# Side-chain edits at the interface of a minibinder and an IS3 family transposase

The target was an IS3 family transposase: MIETSTSTYYYKPKKSRAERDKADADLRGKMENVQSTFPKSGYRTMKEYLARDYEITVNHKKIRRIMRKYGLMAEIKRAFVRTTDSEHGFAIYPNLLKGKLVTGINQVWVSDITYIRIQTGFVFLAVVIDLYSRKVVGWALSKRINNELTIAALNSAIEQRNPPEGCIHHSDRGVQYASHDYVNILKQHKFQISMSRSGNPYDNAFAESFMKTLKHEEVRLWEYETFNDVIERISYFIDEVYNKKRVHSGIGYLPPAEFEDLIKNRENAINRNNGQSGSSNNQPQTVQL

The starting minibinder was: MLKEFLKIQAEVLEEQGVVFFNTGSQALKGMEKTYEMYKKTLNLSEKIKEKFEKFFEKYRKEE

A model of the two together, with the target as the first chain:
Amino acid sequence: MIETSTSTYYYKPKKSRAERDKADADLRGKMENVQSTFPKSGYRTMKEYLARDYEITVNHKKIRRIMRKYGLMAEIKRAFVRTTDSEHGFAIYPNLLKGKLVTGINQVWVSDITYIRIQTGFVFLAVVIDLYSRKVVGWALSKRINNELTIAALNSAIEQRNPPEGCIHHSDRGVQYASHDYVNILKQHKFQISMSRSGNPYDNAFAESFMKTLKHEEVRLWEYETFNDVIERISYFIDEVYNKKRVHSGIGYLPPAEFEDLIKNRENAINRNNGQSGSSNNQPQTVQL
Amino acid sequence: MLKEFLKIQAEVLEEQGVVFFNTGSQALKGMEKTYEMYKKTLNLSEKIKEKFEKFFEKYRKEE
């Protein structure tokens, strides 16, 4: 019997077409599993989830190629939902965020309201988000869009975070954020009050980004029947999916909760070195507004 | 434990029209803080108060 070739056994041949197709299909399967949790992931966030969930590093050009090959590209039909009544007689506050450098947690909080359809009507959601970490730090649900809704979300955030004096609270100009009761709570806790300009979609972009994420990745994928359904699903989405697992490019592809743990550890190291001359090159990540 | 707490929260929403949540705390202490805030800010029915009290009695014993 003729030996086929000794040199074949010394070569490391390129992957065959069949081996490449199998590897592509295996990667597709992993990407589809990521998308079962994060259905609108683009190729850059997909790369991060593959590294986190499967401990593999894949070139984002390869991820993009696989996403195109198997139709996994994230395409979203936009819809506008109007949730703000900014025609009222209460005082309007200036936008304090323009040009601000944000260097840590509890420096700027942003707030917003949206609605969630259920079979019997609507439930309204108010959130308070730390701008630096992207973390939702307080939230509330109500059957009505009213002062109690926004106050409940704010009080929840204050109770959890105990923010230092001078934290900036930023919202749109809606009546619930401009009301005497809401403003009095902000003043009592020594917040600086900031509001978006009328009709400027960029002024509250971080809260709007969260609401867009919530709708595309949770609300539009489910049919809620009861208040219990909303509470269970939204509670899981905010606490387990968004805060603990969803990566954000603006904070180094970390989930908000993990990013905050990193910041707390960095702050503790700075405090241990409090008496040292400036030999430490610890510069926190900044957010340019 | 969390599912039972969230069911009581759903009853608060139905009765009172509003609920709030402490993010980042799934522990019993965070749930107790939520209940304390409800007692300060809402007029919960005795039925709902009993559900919270039985819930905390159950899970303090198990901890």
């Amino acid at each position: 019997m003729i030996e086929t070739s000794t040199s074949t056994y010394y070569y490391k041949p390129k992957k065959s077409r069949a081996e490449r197709d199998k590897a592509d299909a295996d990667l597709r399967g992993k990407m589809e599993n990521v998308q079962s949790t994060f259905p609108k992931s683009g190729y850059r966030t997909m790369k991060e989830y593959l590294a986190r969930d499967y401990e593999i590093t894949v070139n984002h050009k390869k991820i993009r190629r696989i996403m195109r090959k198997y139709g996994l590209m994230a395409e979203i039909k936009r819809a506008f939902v109007r949730t703000t009544d900014s025609e009222h007689g209460f005082a309007i506050y200036p936008n304090l965020l323009k040009g601000k450098l944000v260097t840590g947690i509890n420096q700027v909080w942003v707030s917003d309201i949206t609605y969630i359809r259920i079979q019997t009507g609507f439930v309204f959601l108010a959130v308070v988000i730390d701008l630096y970490s992207r973390k939702v730090v307080g939230w509330a649900l109500s059957k009505r869009i009213n002062n109690e809704l926004t106050i409940a979300a704010l009080n929840s955030a204050i109770e959890q975070r105990n923010p230092p004096e001078g934290c900036i609270h930023h919202s749109d100009r809606g009546v619930q954020y401009a009301s005497h009761d809401y403003v009095n709570i902000l003043k009592q806790h020594k917040f600086q009050i900031s509001m978006s300009r009328s009709g400027n979609p960029y002024d509250n972009a971080f809260a709007e980004s969260f609401m867009k994420t919530l709708k595309h990745e949770e609300v539009r994928l489910w049919e809620y029947e009861t208040f219990n359904d909303v509470i269970e699903r939204i509670s899981y989405f905010i606490d387990e999916v968004y805060n603990k697992k969803r990566v954000h490019s603006g904070i180094g592809y970390l989930p908000p909760a993990e990013f905050e743990d990193l910041i707390k550890n960095r702050e503790n190291a700075i405090n241990r070195n409090n008496g040292q001359s400036g030999s430490s090159n610890n510069q926190p990540q900044t957010v340019q507004l | 434990m969390l599912k039972e707490f969230l069911k009581i929260q759903a009853e608060v929403l139905e009765e009172q029209g509003v609920v709030f949540f402490n993010t980042g705390s799934q522990a019993l202490k965070g749930m107790e803080k939520t209940y304390e805030m409800y007692k300060k800010t809402l007029n919960l029915s005795e039925k709902i108060k009993e559900k919270f009290e039985k819930f905390f009695e159950k899970y303090r014993k198990e901890e």

Every statement about binding rests on a prediction, with structures and outcomes alike computed rather than measured.

## The binder's strand and its surroundings

Bearing p.Lys7Glu and p.Phe20Tyr, the binder in the first trial was predicted to bind less strongly than the starting design. Phe20, on the binder's strand, had rested against target Ala140, Ala152 and Ser156, whereas tyrosine kept only Ala152. Its hydroxyl may have suited this small, largely apolar patch poorly, although the edit in the first helix also removed a marginal contact with target Asn228.

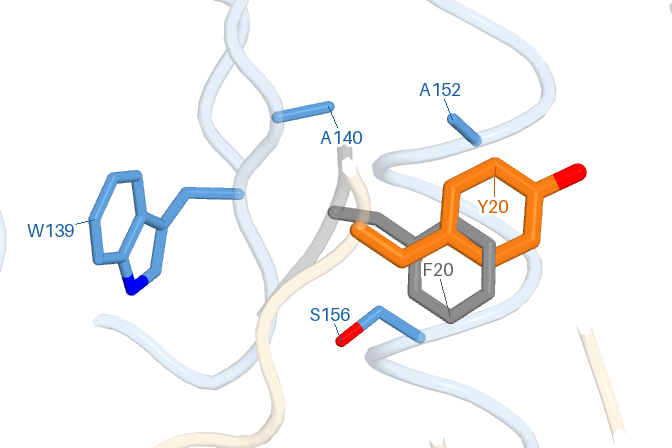
The p.Phe20Tyr edit, with the old side chain in gray, the new in orange, and target Trp139, Ala140, Ala152 and Ser156 in blue. In every panel, a dashed line is a polar contact in that particular model; the text follows the consensus of the predictions, so the two can differ.

In the second trial, predicted binding of the p.Ala10Ile and p.Val19Met variant fell far below the running best. Binder Ala10 had sat against target Asn228, while Val19 had met target Leu141 through both backbone hydrogen bonding and packing. The variant could not be placed reliably; either larger side chain might have crowded a close fit.

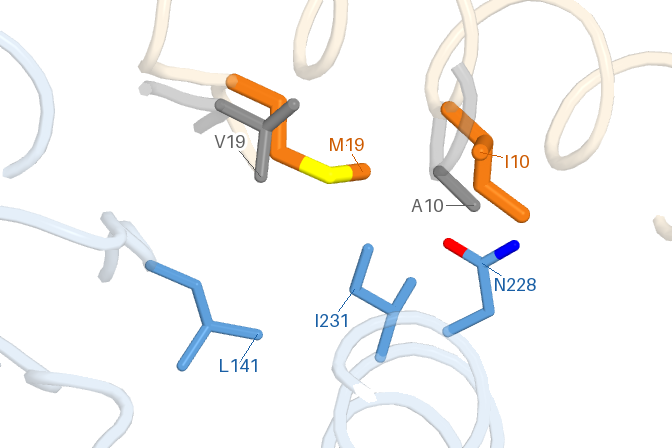
The p.Val19Met and p.Ala10Ile edits, with target Leu141, Asn228 and Ile231.

With p.Phe21Leu and p.Lys33Arg, the third trial's binder was expected to grip the target worse. Binder Phe21, just beyond the strand, had lain against target Trp139, Leu141 and Ile231, while Lys33 in the second helix only grazed target Glu159. No dependable pose emerged, and loss of the aromatic ring was the likelier, though unproven, cause.

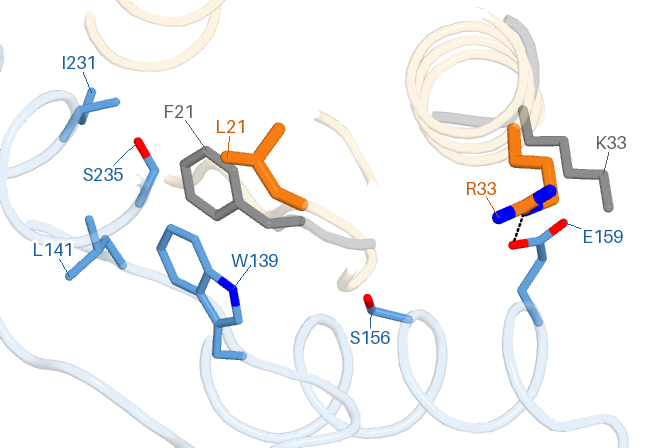
The p.Phe21Leu and p.Lys33Arg edits, with target residues including Trp139, Leu141, Glu159 and Ile231.

## The first helix and the adjoining strand

Carrying p.Leu6Arg and p.Leu13Trp in its first helix, the fourth trial's binder was predicted to bind with about unchanged strength. Binder Arg6 kept leucine's contact with target Ile231, hydrogen-bonded to Ser235 and formed a salt bridge with Asp239. Binder Trp13 gained target Val123, Leu141 and Lys143 but left Ile231, and binder Glu14 and Val19 lost their packing against target Phe227 and Leu141, respectively. Gains and losses may have cancelled, and neither edit was retained.

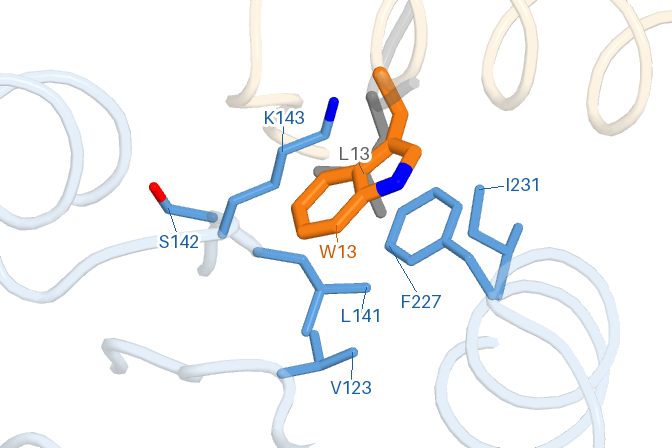
The p.Leu13Trp edit, with target Val123, Leu141, Ser142, Lys143, Phe227 and Ile231.

The fifth trial's p.Leu6Tyr and p.Leu13Pro variant greatly underperformed the running best in modelled binding. Between them, the leucines had covered target Ser142, Phe227, Ile231 and Ser235, and the variant's placement was uncertain. Proline lacks the amide hydrogen that a helix needs and plausibly distorted this one, although tyrosine could have contributed.

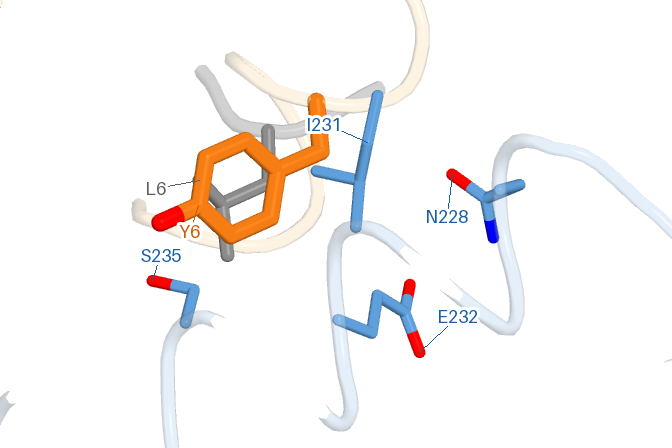
The p.Leu6Tyr edit laid onto the earlier design's pose, with target Asn228, Ile231, Glu232 and Ser235.

With p.Leu13Met and p.Val18Leu, the sixth trial's binder was predicted to grip better, and it became the running best. Binder Met13 kept target Ser142, Phe227 and Ile231 and added Leu141 and Lys143. On the strand, where valine had touched only target Ser142, Leu18 also reached Glu148, Leu149 and Ala152 on a target helix. Longer apolar side chains apparently filled the surface more fully, outweighing a lost hydrogen bond between binder Glu14 and target Lys143, but neither edit could be credited alone.

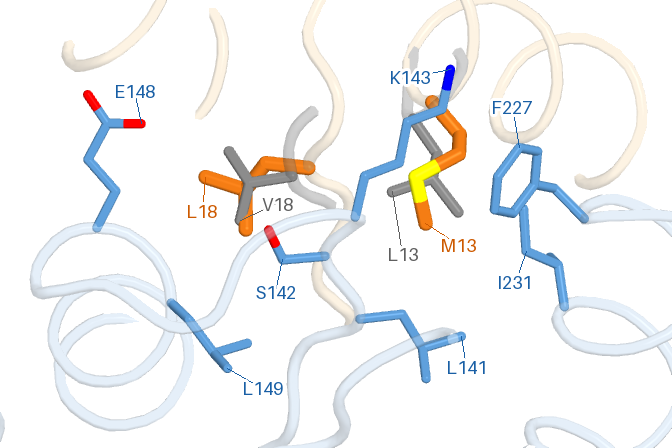
The p.Leu13Met and p.Val18Leu edits, with target Leu141, Ser142, Lys143, Glu148, Leu149, Phe227 and Ile231.

Bearing p.Leu6Ser alone, the seventh trial's binder was computed to bind more strongly, and the edit was carried forward. Serine lay against target Glu232, as leucine had in the running best, while binder Lys3 and Gln9 gained packing against target Glu232 and Ile231, respectively. A small polar residue may have let the helix settle more comfortably beside the acidic side chain.

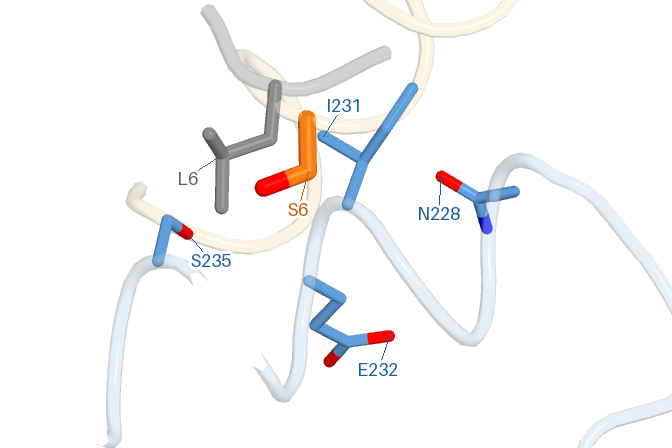
The p.Leu6Ser edit, with target Asn228, Ile231, Glu232 and Ser235.

## The loops flanking the strand

In the eighth trial, the p.Phe21Gln and p.Lys33Val variant fell far short of the running best in predicted binding. Binder Phe21 had nestled among target Trp139, Leu141, Ile231 and Ser235, whereas Lys33 had no persistent partner. Without a trustworthy pose, the explanation remained an inference: a polar amide, like the smaller leucine earlier, probably could not replace the ring on this mostly hydrophobic surface.

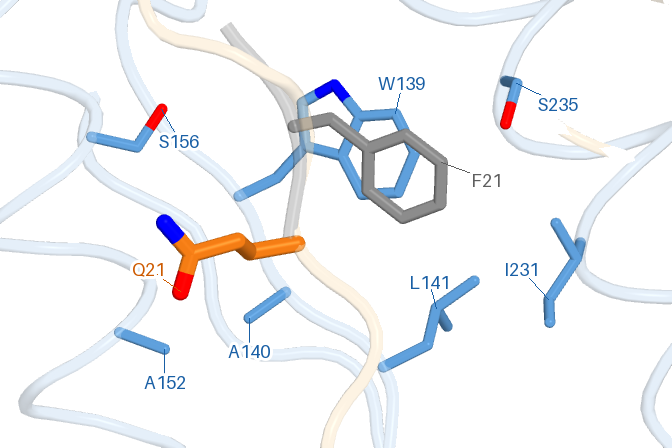
The p.Phe21Gln edit, with target residues including Trp139, Leu141, Ile231 and Ser235.

With p.Ser6Gly and p.Gly24Met, the ninth trial's binder had a far worse predicted grip. Binder Ser6 had contacted target Glu232, and loop residue Gly24 had only brushed target Asp239. The variant had no reliable placement. Glycine may have destabilised the helix, or methionine may have restricted the loop.

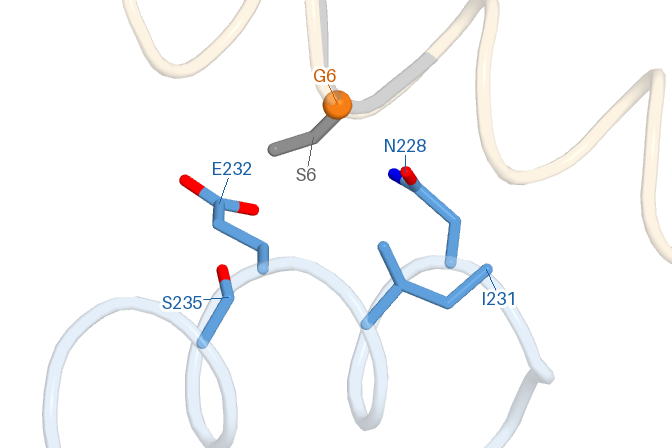
The p.Ser6Gly edit laid onto the earlier design's pose, with target Asn228, Ile231, Glu232 and Ser235.

Bearing only p.Gly17Met, in the loop between helix and strand, the tenth trial's binder was predicted to bind far less strongly. Methionine preserved the backbone hydrogen bonds to target Ser142 and Lys143 and added packing against Lys143 and Arg144, so the contacts did not explain the decline. The turn may require a backbone geometry that glycine adopts more easily than other residues.

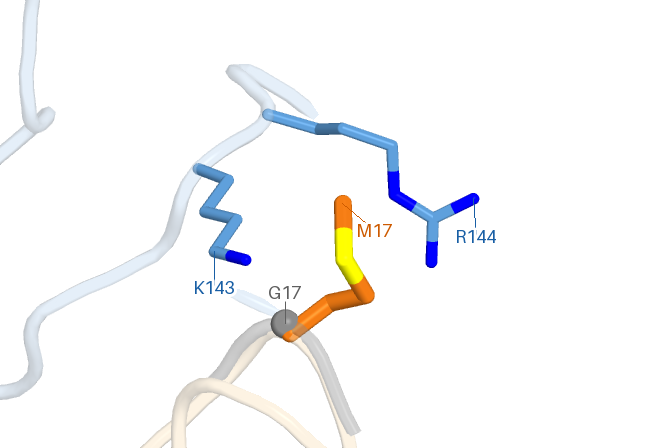
The p.Gly17Met edit, with target Lys143 and Arg144.

## The centre and rim of the interface

The eleventh trial's p.Ser6Val and p.Phe20Tyr variant underperformed the running best in computed binding. Binder Val6 added contacts with target Asn228 and Ile231, and Tyr20 this time kept both target Ala140 and Ala152. However, binder Phe21 lost target Leu141, and binder Thr23 lost target Val137. The adjoining loop may have been disturbed, but the responsible edit was not isolated.

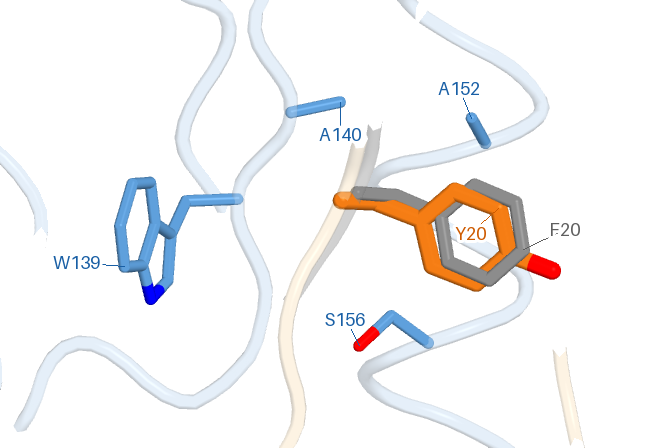
The p.Phe20Tyr edit, with target Trp139, Ala140, Ala152 and Ser156.

With p.Lys3Pro and p.Ser25Arg, the twelfth trial's binder was expected to hold the target less well. Near the start of the first helix, proline retained little of lysine's contact with target Glu232. In the binder's loop, arginine found no lasting partner, although serine had skimmed target Asp239. A favourable charge was thus perhaps lost in one place without being gained in the other.

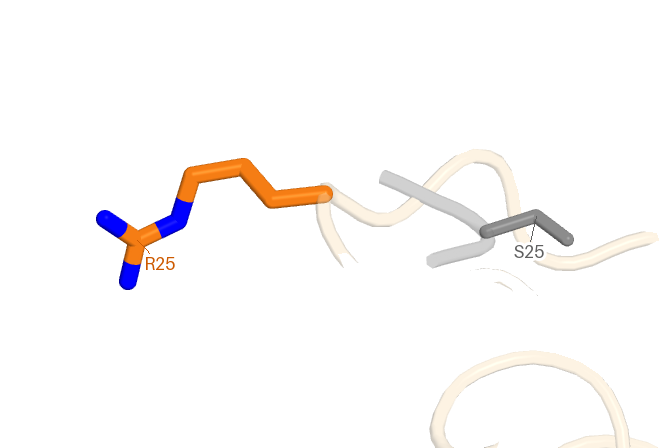
The p.Ser25Arg edit, with the old binder laid onto the new pose and no target residue near enough to draw.

Carrying p.Lys3Glu and p.Phe20Thr, the thirteenth trial's binder was predicted to bind less strongly. Binder Glu3 brought a negative charge close to target Glu232, and the smaller Thr20 kept target Ala152 but lost Ala140. Repulsion, reduced packing or both could have outweighed new hydrogen bonds from binder Ser25 and Gln26 to target Asp239 and Ser235.

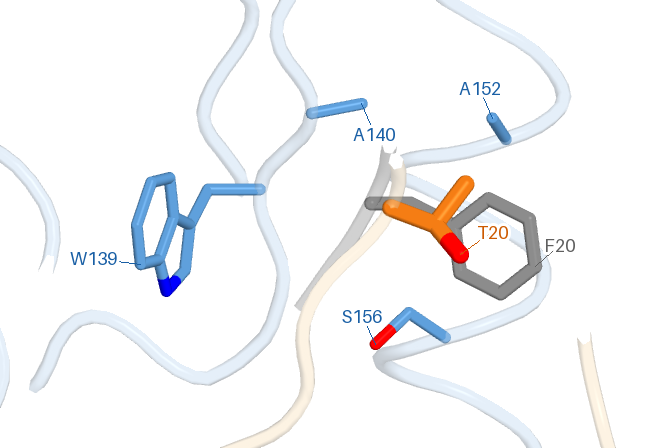
The p.Phe20Thr edit, with target Trp139, Ala140, Ala152 and Ser156.

In the fourteenth trial, modelled binding of the p.Leu2Ile and p.Met13Tyr variant trailed the running best. Binder Tyr13 kept methionine's packing partners and added hydrogen bonds to the backbone of target Ser142 and Lys143, while binder position 2 lost only a faint contact with target Tyr236. These contacts offered no clear explanation.

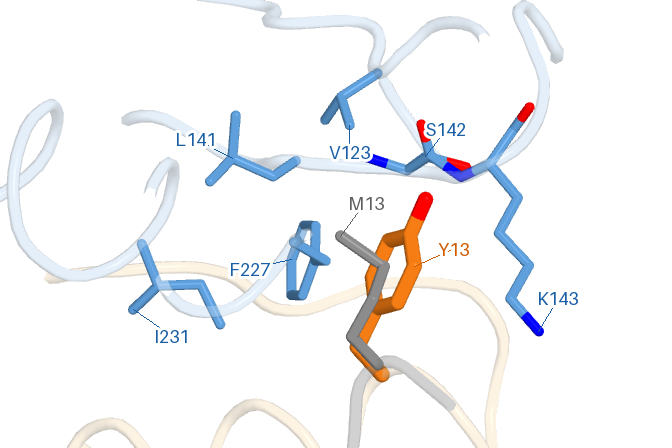
The p.Met13Tyr edit, with target Val123, Leu141, Ser142, Lys143, Phe227 and Ile231.

With p.Glu14Leu and p.Gly17Glu, the fifteenth trial's binder was predicted to grip far worse. Glu14, on the binder's first helix, had formed a salt bridge with target Lys143 and leaned against Phe227, while binder Gly17 had hydrogen-bonded to target Ser142 and Lys143. No convincing pose was found. Leucine could not supply the salt bridge, although the tenth trial suggested that losing glycine might have been enough.

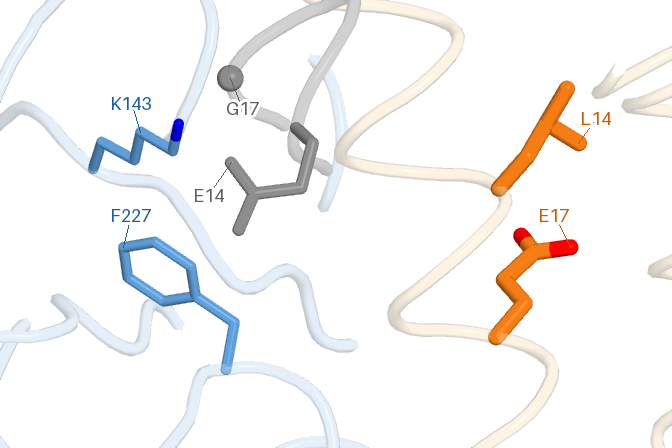
The p.Gly17Glu and p.Glu14Leu edits laid onto the earlier design's pose, with target Lys143 and Phe227.

Bearing p.Lys3Ser and p.Gly17Gln, the sixteenth trial's binder was computed to bind less strongly. Binder Ser3 scarcely reached target Glu232, while Gln17 kept the backbone hydrogen bonds and added packing against target Lys143. The result fitted preferences for lysine at position 3 and glycine at position 17 without separating them.

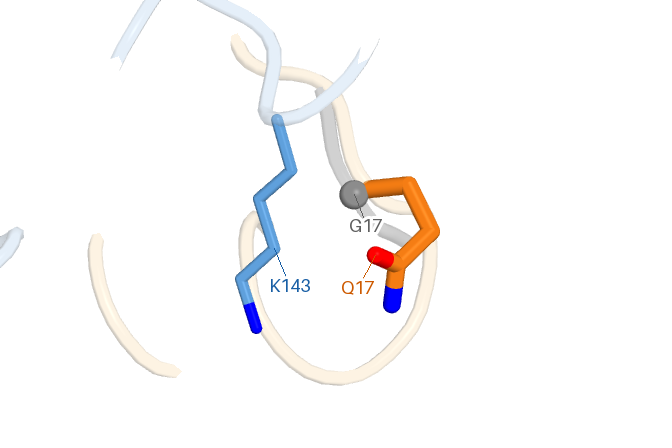
The p.Gly17Gln edit, with target Lys143.

The seventeenth trial's p.Leu2Met and p.Thr23Gly variant outperformed the running best in predicted binding, and both edits were kept. Binder Met2 lost leucine's faint contact with target Tyr236, and Gly23 gave up threonine's packing against target Val137 and Trp139 and its hydrogen bonds to Gln160. Binder Phe21 also lost its backbone pairing with target Trp139 and its packing against Leu141 and Ile231. In exchange, binder Ser25 hydrogen-bonded to target Ser235 and Asp239, and binder Gln26 to target Ser235. Glycine may have allowed the loop to shift towards that target helix, although neither edit was tested alone.

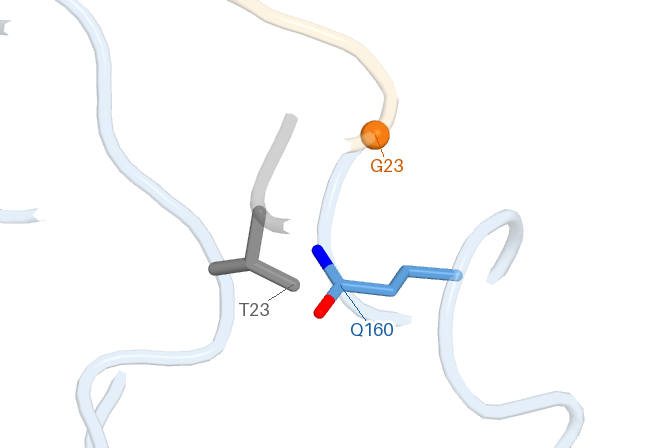
The p.Thr23Gly edit beside target Gln160, with the old binder laid onto the new pose.

## The interface as a whole

The overall best design came from the seventeenth trial and combined p.Leu2Met, p.Leu6Ser, p.Leu13Met, p.Val18Leu and p.Thr23Gly. Its interface was modelled with confidence, and its predicted binding was far stronger than that of the starting design.

Its sequence was: MMKEFSKIQAEVMEEQGLVFFNGGSQALKGMEKTYEMYKKTLNLSEKIKEKFEKFFEKYRKEE

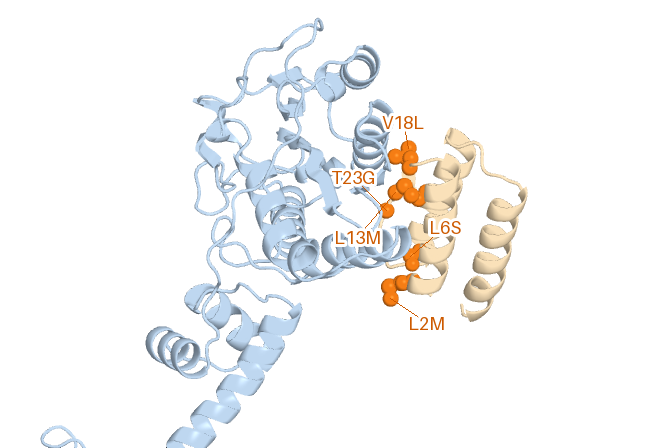
The whole final complex, with the target in pale blue, the binder in pale orange and the side chains that differ from the start as orange spheres.

The predictions favoured a binder whose strand paired with the target's backbone, Val19 against target Leu141, and carried apolar side chains along and just beyond it. Binder Leu18 met target Glu148 and Ala152, Phe20 covered target Ala140 and Ala152, and Phe21 lay against target Trp139 and Ser235. Glycine was preferred at binder position 17, where the backbone hydrogen-bonded to target Ser142 and Lys143.

Along the binder's first helix, the predictions favoured a positive Lys3 and a small polar Ser6 beside target Glu232, a compact Ala10 against target Asn228, a flexible apolar Met13 against target Leu141 and Phe227, and an acidic Glu14 opposite target Lys143. In the loop after the strand, the favoured design had Gly23, with polar Ser25 and Gln26 engaging the target helix that bears Ser235 and Asp239.

Replacing binder Gly17 was the clearest thing to avoid. Predicted binding also fell in variants that replaced either interface phenylalanine, enlarged positions 10 and 19 together, removed the positive charge at position 3, or put proline or glycine into the first helix. Only p.Leu6Ser and p.Gly17Met were tested singly, so the other preferences were less certain, and additional contacts did not by themselves ensure stronger predicted binding.